# Mutating a nanobody against the glycine–tRNA ligase beta subunit

The target comes from the beta subunit of a gammaproteobacterial glycine–tRNA ligase.

Target sequence: MLARRPTRPADFDARMKAVSHFRTLEAASALAAANKRVSNILAKSDETLNERVNAATLKEPEEIALAMQVVVLRDKLEPYFAEGRYQEALVELAELRDVIDAFFEKVMVNVEDKELRINRLSMLEKLRELFLRVADISLLQ

Starting nanobody: EVQLVESGGGVVQPGGSLRLSCVASRISLSGSMFAWYRQTPGNQRDWLATINHNGYTAYADSVKGRFTVSRDNAKNTVYLQMNSLRPEDTALYYCRDSSNDYWGQGTLVTVSS

Predicted complex (target, then binder):
């Protein structure tokens, strides 16, 4: 016989999990869109890319910002990847959305200067590699 | 061959300060991003701070406001100034060339009363 209903910590937890799940879905959608843009650009090029981004060749503020954030998030998220915490990593990676959007709005990748073009493509390859650490998110488009 | 050598570790009381140095050889700092990490036994290395070629910095939440990364390109050295140290900061501290994936050997920091 129930004398009273118990306090609902599980209901509160379930609501917090639903909010967290929704944020994960938003993050996945944003990253899938960004990954598709990046992959399409890389697929159109058959150039040999640099193994690493050349910092001296970064000129525009938006490309400097993106290059910095790719390295910072790679470093920050290494334990997440090592521990299989991919949903948490995905949410962090989605914070790149504004920096990626600013880059594509202000910076032209396919410029005539070969060194500059290859460097920009090489940075996009590093960004794609980071996305791929969180599984194949392109399926979420 | 590329070498990164950390120094400046030691024993310090809670609330104290230390400055770690990372001297790089065989590479120029001006072209690379550098990061500091720490590791406790049985755990993965945790990223703490990064400094890019232009001097822009980023910090993990656990150390923001207490730790400061800086670089002196003329001395080929990256620094980590650690203030307001806590027992939880006890760890082996590593310098990493994040651009080229080279690591130093680490320097031990112990924070104990």
């Amino acid at each position: 016989m129930l004398a009273r209903r118990p306090t609902r910590p599980a209901d509160f937890d379930a609501r917090m999990k639903a909010v967290s799940h929704f944020r994960t879905l938003e993050a996945a959608s944003a990253l899938a869109a960004a990954n598709k843009r990046v992959s399409n650009i890389l697929a159109k090029s058959d150039e040999t890319l640099n193994e690493r981004v050349n910092a001296a060749t970064l000129k525009e503020p938006e490309e400097i910002a993106l290059a910095m954030q790719v390295v910072v998030l790679r470093d920050k998220l290494e334990p997440y990847f090592a521990e299989g915490r991919y949903q948490e990593a995905l949410v962090e990676l989605a914070e790149l959305r504004d920096v990626i959007d600013a880059f594509f709005e202000k910076v032209m990748v396919n410029v005539e200067d070969k060194e500059l073009r290859i460097n920009r493509l090489s940075m996009l390859e590093k960004l794609r590699e980071l996305f791929l650490r969180v599984a194949d998110i392109s399926l979420l488009q | 061959e590329v070498q990164l050598v950390e120094s400046g570790g030691g024993v310090v009381q809670p609330g104290g300060s230390l400055r770690l140095s990372c001297v790089a050889s065989r590479i120029s700092l001006s072209g690379s991003m550098f990061a500091w990490y720490r590791q406790t036994p049985g755990n993965q290395r945790d990223w703490l701070a990064t400094i890019n070629h232009n001097g822009y910095t980023a910090y993990a939440d656990s150390v923001k406001g207490r730790f400061t990364v800086s670089r002196d390109n003329a001395k080929n050295t990256v620094y980590l100034q650690m203030n307001s140290l806590r027992p939880e900061d006890t760890a082996l501290y590593y310098c990493r060339d994040s651009s080229n994936d080279y690591w130093g050997q680490g320097t031990l920091v112990t924070v104990s009363s």

Numbering runs sequentially along each chain, without an antibody scheme. All structures and outcomes here are computed predictions, and none is an experimental measurement.

The nanobody starts against a largely helical surface. Its Met33, Trp47 and CDR2 residues cover a hydrophobic patch formed by target Met68, Val71 and Val72. Binder Tyr37 and Ser98 hydrogen-bond to target Asp75, which also forms a salt bridge with binder Arg96. Each variant is built on and compared with the parent, the best design so far.

## 1. S99F

S99F is predicted to strengthen binding. In CDR3, Ser99 makes a backbone hydrogen bond with target Arg52, whereas Phe99 lies against target Val53, Ala55, Val71 and Met123. Burying a ring among these nonpolar side chains probably explains the gain, along with new backbone hydrogen bonds from CDR1. This variant becomes the parent.

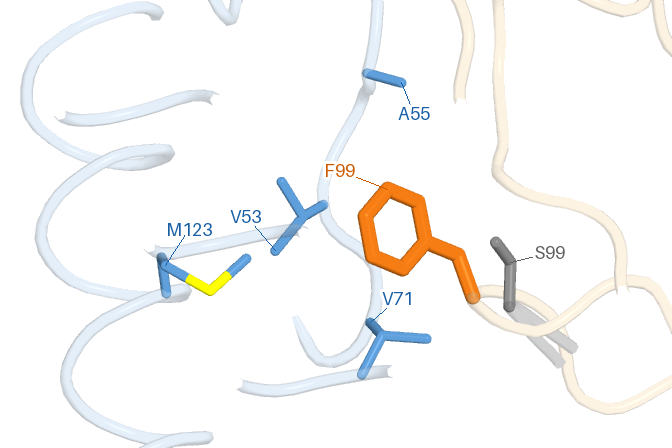
S99F beside target Val53, Ala55, Val71 and Met123, with the old side chain gray, the new one orange and target residues blue. These views use one predicted model apiece and draw its polar contacts as dashes; the text goes by what most predictions agree on, which may be fewer bonds.

## 2. A58F and R96K

A58F with R96K gives a predicted gain. The pose shifts, and CDR2 position 58 trades target Val72 for a broader surface on Ile64, Ala65 and Met68. Lys96 keeps the salt bridge to target Asp75. Binder Gly31 now hydrogen-bonds to the backbone of target Ala56, and binder Gln44 to that of Lys76. The added hydrophobic packing is a plausible cause, though the mutations are not separated. Both carry forward.

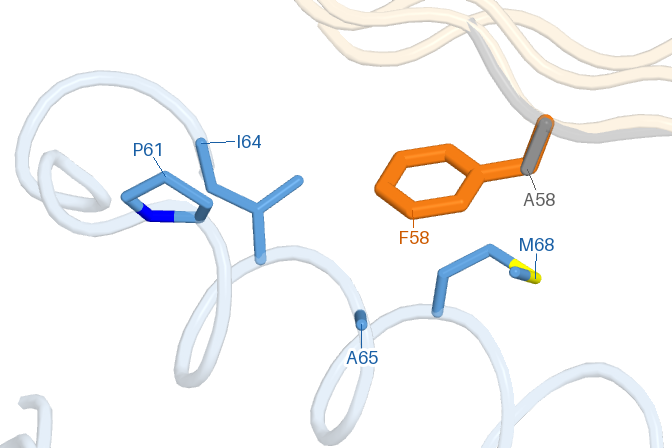
A58F near target Ile64, Ala65 and Met68, with the old binder overlaid on the new pose.

## 3. Y56R and F58W

Together, Y56R and F58W are expected to make a much weaker binder. No reliable pose emerges. The parent's Tyr56 rests on target Pro61 and Ile64, near Phe58, and either added charge or a larger ring could disturb this nonpolar cluster.

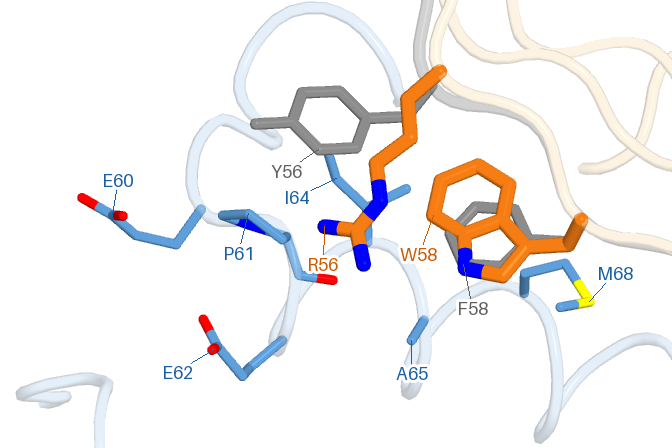
Y56R and F58W overlaid on the parent's pose, near target Pro61, Ile64 and Met68.

## 4. S98R and N100D

The predicted effect of S98R with N100D is strongly negative, and the binder's placement becomes uncertain. Ser98 and Asn100 only graze target Val71 and Arg52, respectively. A long, charged arginine may fit poorly beside the valine, but either mutation could be responsible.

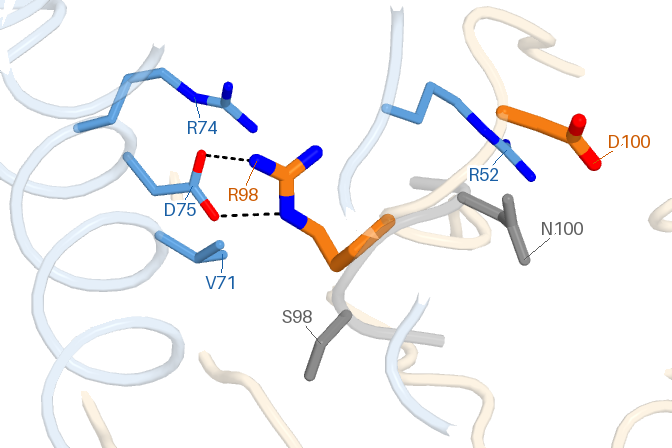
S98R and N100D near target Arg52, Val71, Arg74 and Asp75.

## 5. N52S

N52S brings a large predicted loss. Asn52 in CDR2 sits against target Ile64, which the shorter serine hardly reaches. The hydrogen bonds from binder Gly31 and Gln44 also disappear, suggesting that asparagine helps seat the wider interface.

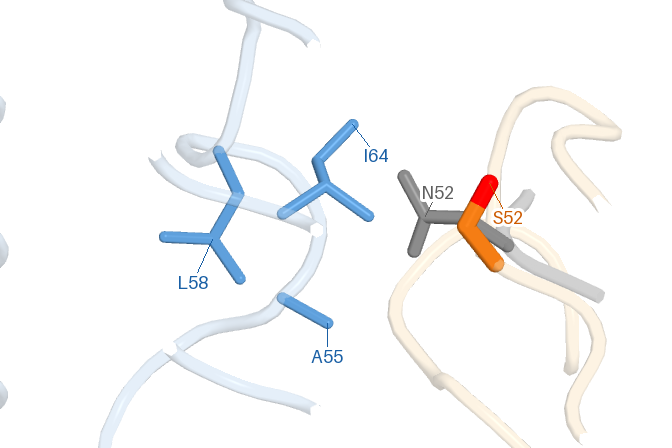
N52S with target Ala55, Leu58 and Ile64.

## 6. F58R

F58R is predicted to weaken binding sharply. In a shifted pose, Arg58 touches target Met68 and Val72 and hydrogen-bonds to Gln69, leaving Ile64 and Ala65. The new polar contact apparently cannot replace the ring's hydrophobic packing.

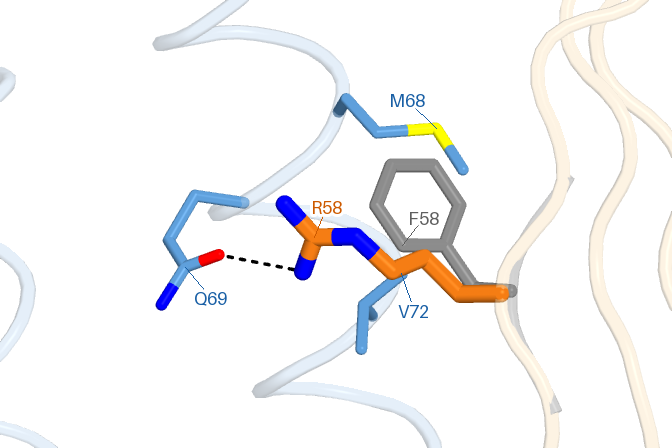
F58R near target Met68, Gln69 and Val72, with the old binder overlaid on the new pose.

## 7. M33D and H53S

With M33D and H53S, predicted binding falls steeply. The binder adopts a different pose, in which Asp33 pairs with target Arg74 instead of covering Met68 as methionine does. Ser53 lacks the histidine's hydrogen bonds to the backbone of target Ala55 and Leu58. One salt bridge seems poor compensation for these losses.

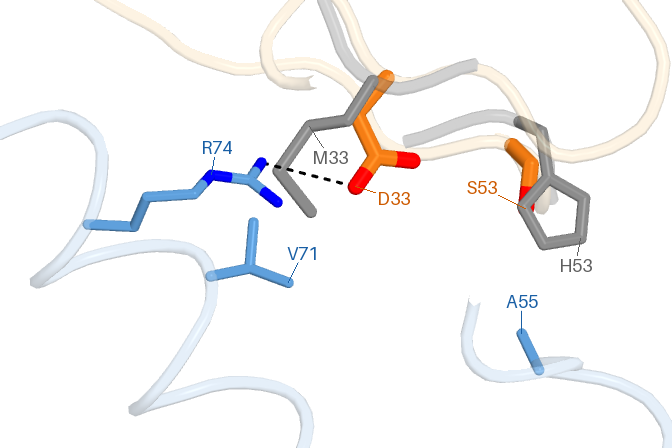
M33D and H53S near target Ala55, Val71 and Arg74, with the old binder overlaid on the new pose.

## 8. H53F and D101S

H53F plus D101S is expected to bind far more weakly. Phe53 contacts target Ala55 and Ala56, but its ring cannot form histidine's hydrogen bonds. In CDR3, Ser101 gives up the aspartate's salt bridge to target Arg74. Either polar loss could matter.

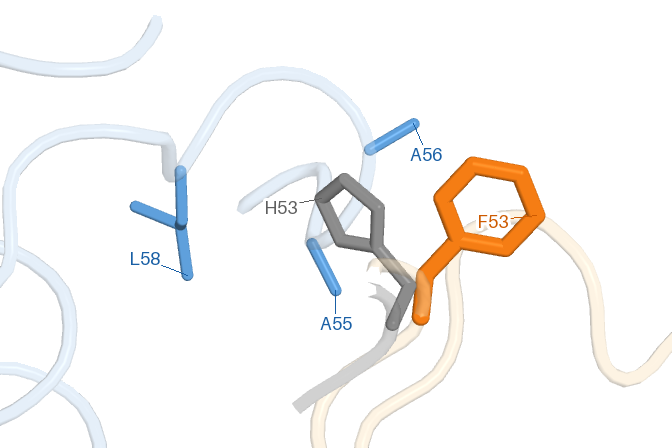
H53F beside target Ala55, Ala56 and Leu58.

## 9. F58L and D101R

Combining F58L and D101R produces a large predicted loss, with no dependable pose. Leucine offers less surface to target Ile64, Ala65 and Met68, while Arg101 may be repelled by target Arg74, the aspartate's partner.

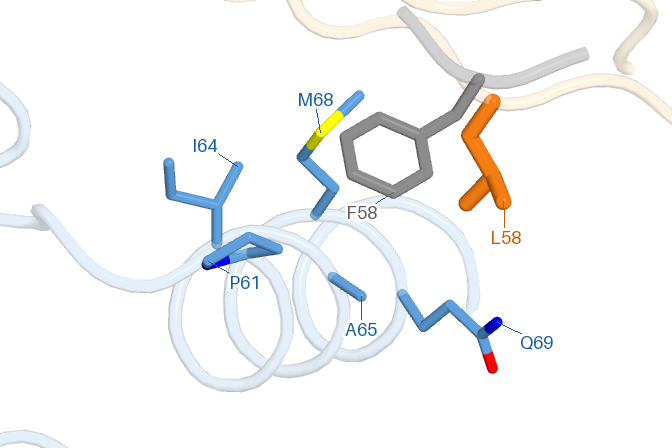
F58L near target Ile64, Ala65 and Met68.

## 10. S32R and N54R

For S32R with N54R, the predicted effect is heavily negative. Both original residues only brush the target. Arg54 now leans on target Ile64, but Arg32 in CDR1 approaches target Arg52. That repulsion may contribute to a shifted pose in which binder Gln44 loses target Lys76 and Pro79.

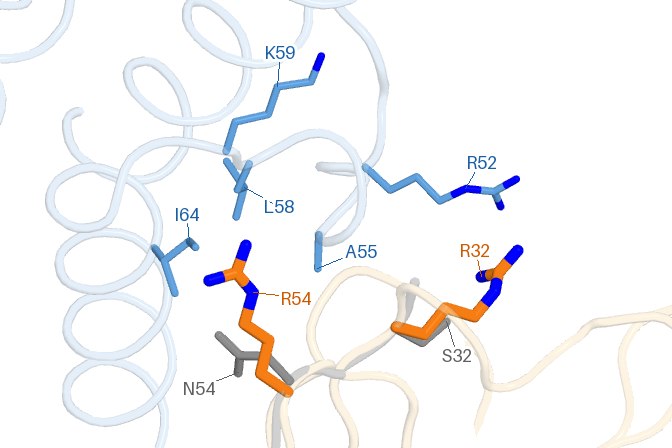
S32R and N54R near target Arg52, Lys59 and Ile64, with the old binder overlaid on the new pose.

## 11. Y56N and F99Y

Y56N and F99Y together are predicted to weaken binding greatly. The complex has no well-defined pose. Asn56 removes a ring from target Pro61 and Ile64, and Tyr99 adds a hydroxyl where phenylalanine meets nonpolar target Val53, Ala55, Leu58, Ala67 and Val71. Their separate costs are unknown.

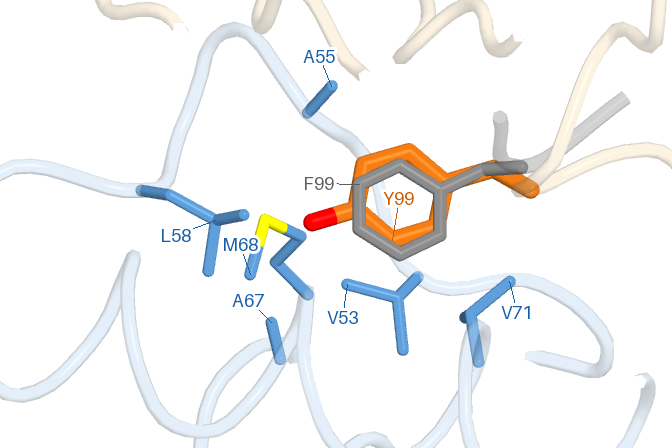
F99Y among target Val53, Ala55, Leu58, Ala67 and Val71.

## 12. F99W

The F99W variant is expected to be a much weaker binder. Trp99 keeps target Val53 and Val71 and reaches Lys126, but loses Ala55, Leu58 and Ala67. The larger ring seems unable to settle into the hollow that phenylalanine occupies.

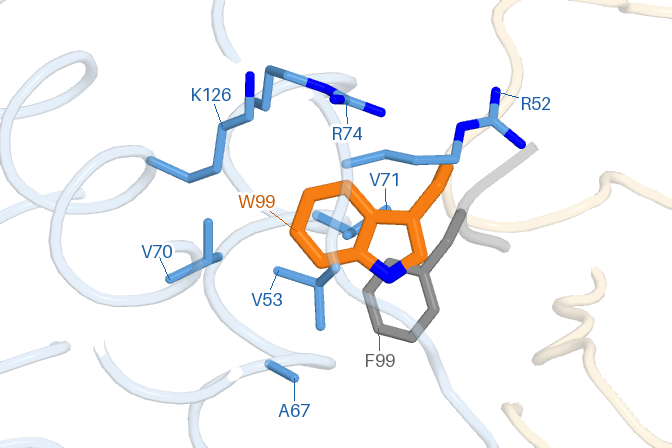
F99W with target Val53, Ala67, Val71 and Lys126.

## 13. G31L and Y56R

Pairing G31L with Y56R gives a steep predicted loss. As the pose shifts, Leu31 contacts target Ala55, Ile64 and Met68 in place of glycine's backbone hydrogen bond to Ala56. Arg56 finds no stable partner, abandoning target Pro61 and Ile64. The new packing appears not to offset these losses.

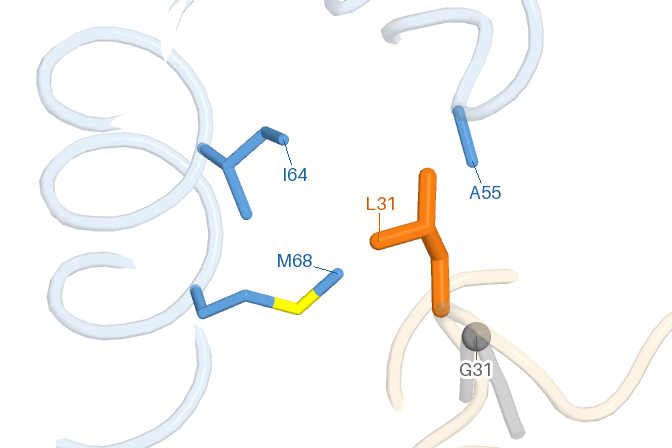
G31L near target Ala55, Ile64 and Met68, with the old binder overlaid on the new pose.

## 14. G31L

G31L alone also has a strongly negative predicted effect, leaving the pose unresolved. It is therefore costly even with Tyr56 intact. Glycine's small size or flexibility may let CDR1 approach the backbone of target Ala56.

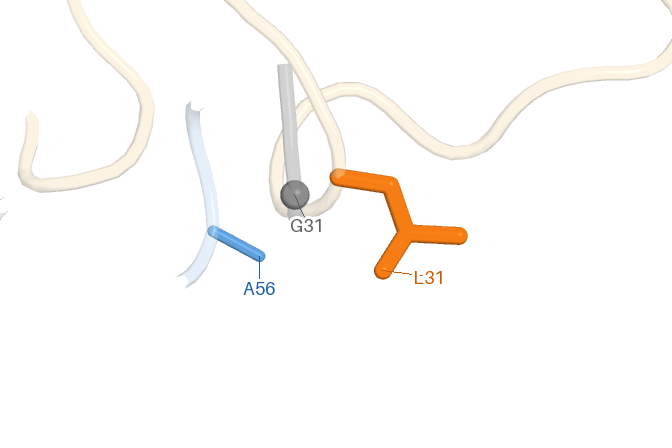
G31L overlaid on the parent's pose, beside target Ala56.

## 15. F99N and D101G

F99N with D101G is predicted to weaken binding substantially. Asn99 hydrogen-bonds to the backbone of target Val53 but gives up the ring's nonpolar contacts, and Gly101 cannot pair with target Arg74. CDR3 probably loses both hydrophobic and electrostatic support.

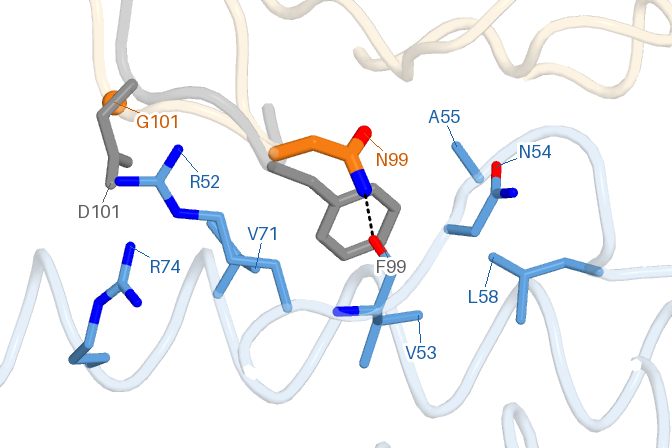
F99N and D101G near target Val53, Leu58, Val71 and Arg74.

## 16. Y56K and N100L

A large predicted loss follows Y56K with N100L. Leu100 gains packing against target Arg52, but Lys56 only skims target Pro61 and Ile64, and the salt bridge from binder Asp101 disappears. Losing the tyrosine ring is a plausible cause, though it is not isolated.

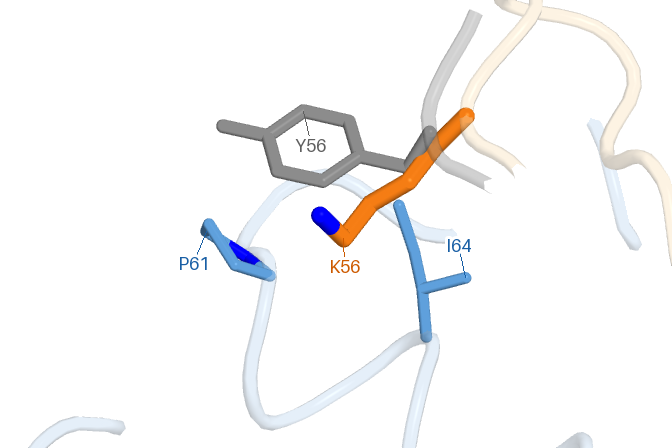
Y56K beside target Pro61 and Ile64.

## 17. S98T and N100M

S98T with N100M is expected to yield a stronger binder. Glancing contacts become closer packing, with Thr98 on target Val71 and Met100 on target Arg52. Threonine's extra methyl suits valine, and methionine can lie along arginine's aliphatic stem. Together these may outweigh the hydrogen bond lost between binder His53 and target Leu58. Both mutations enter the parent.

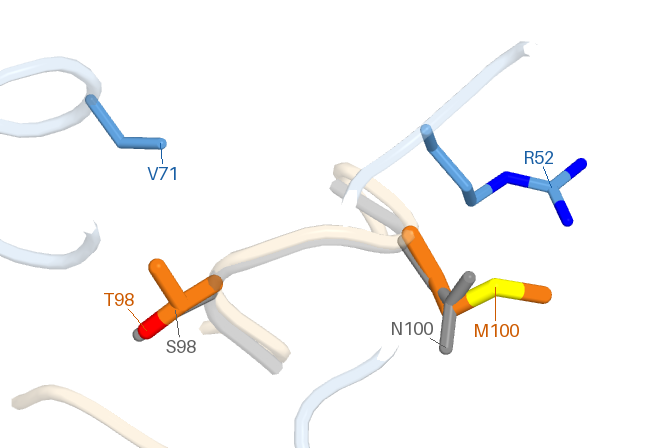
S98T and N100M with target Val71 and Arg52.

## 18. F58L

F58L on its own is predicted to weaken binding severely. Leu58 loses target Ile64 and Ala65 and makes only marginal contact with Met68, Gln69 and Val72. Hydrophobicity alone seems insufficient here without phenylalanine's reach and flat face.

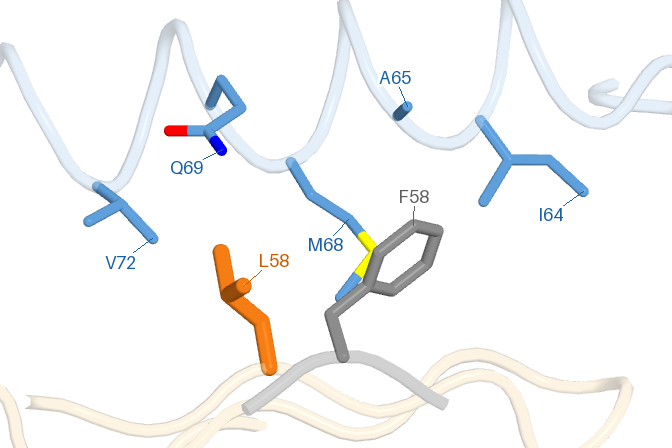
F58L near target Ile64, Ala65, Met68, Gln69 and Val72.

## The best design

Variant 17 is the best overall, carrying A58F, R96K, S98T, F99 from S99F, and N100M. It has a confidently modelled interface and is predicted to bind far more strongly than the start.

Final nanobody: EVQLVESGGGVVQPGGSLRLSCVASRISLSGSMFAWYRQTPGNQRDWLATINHNGYTFYADSVKGRFTVSRDNAKNTVYLQMNSLRPEDTALYYCKDTFMDYWGQGTLVTVSS

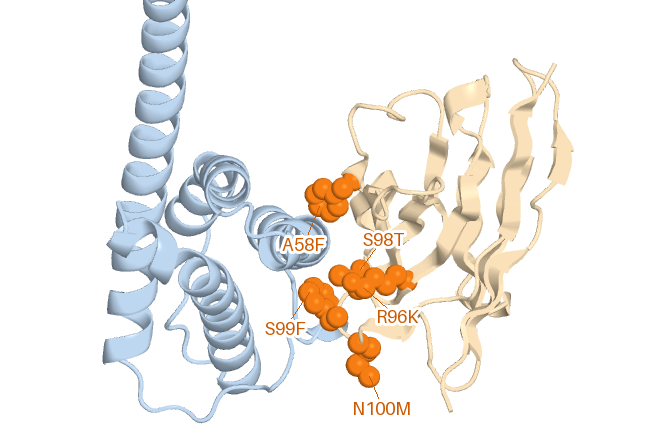
The final complex, with the target pale blue, the binder pale orange and side chains that differ from the start as orange spheres.

## What this target wants

The predictions favor well-fitted phenylalanines at binder positions 99 and 58. Phe99 covers target Val53, Ala55, Leu58, Ala67 and Val71, while Phe58 covers Ile64, Ala65 and Met68. Binder Met33, Trp47 and Tyr56 extend this hydrophobic surface, and Thr98 and Met100 are favored as a pair.

Around that core, the favored binder keeps Gly31 and His53 for hydrogen bonds to the target backbone, and Asn52 against target Ile64. Binder Lys96 and Asp101 complement target Asp75 and Arg74, respectively. Support for positions 33, 53, 56, 96 and 101 is less direct, since none is mutated alone.

The predictions argue against tryptophan at 99, leucine or arginine at 58, leucine at 31 and serine at 52. More broadly, they disfavor trading fitted nonpolar packing for charged or polar side chains, even when a new hydrogen bond or salt bridge forms.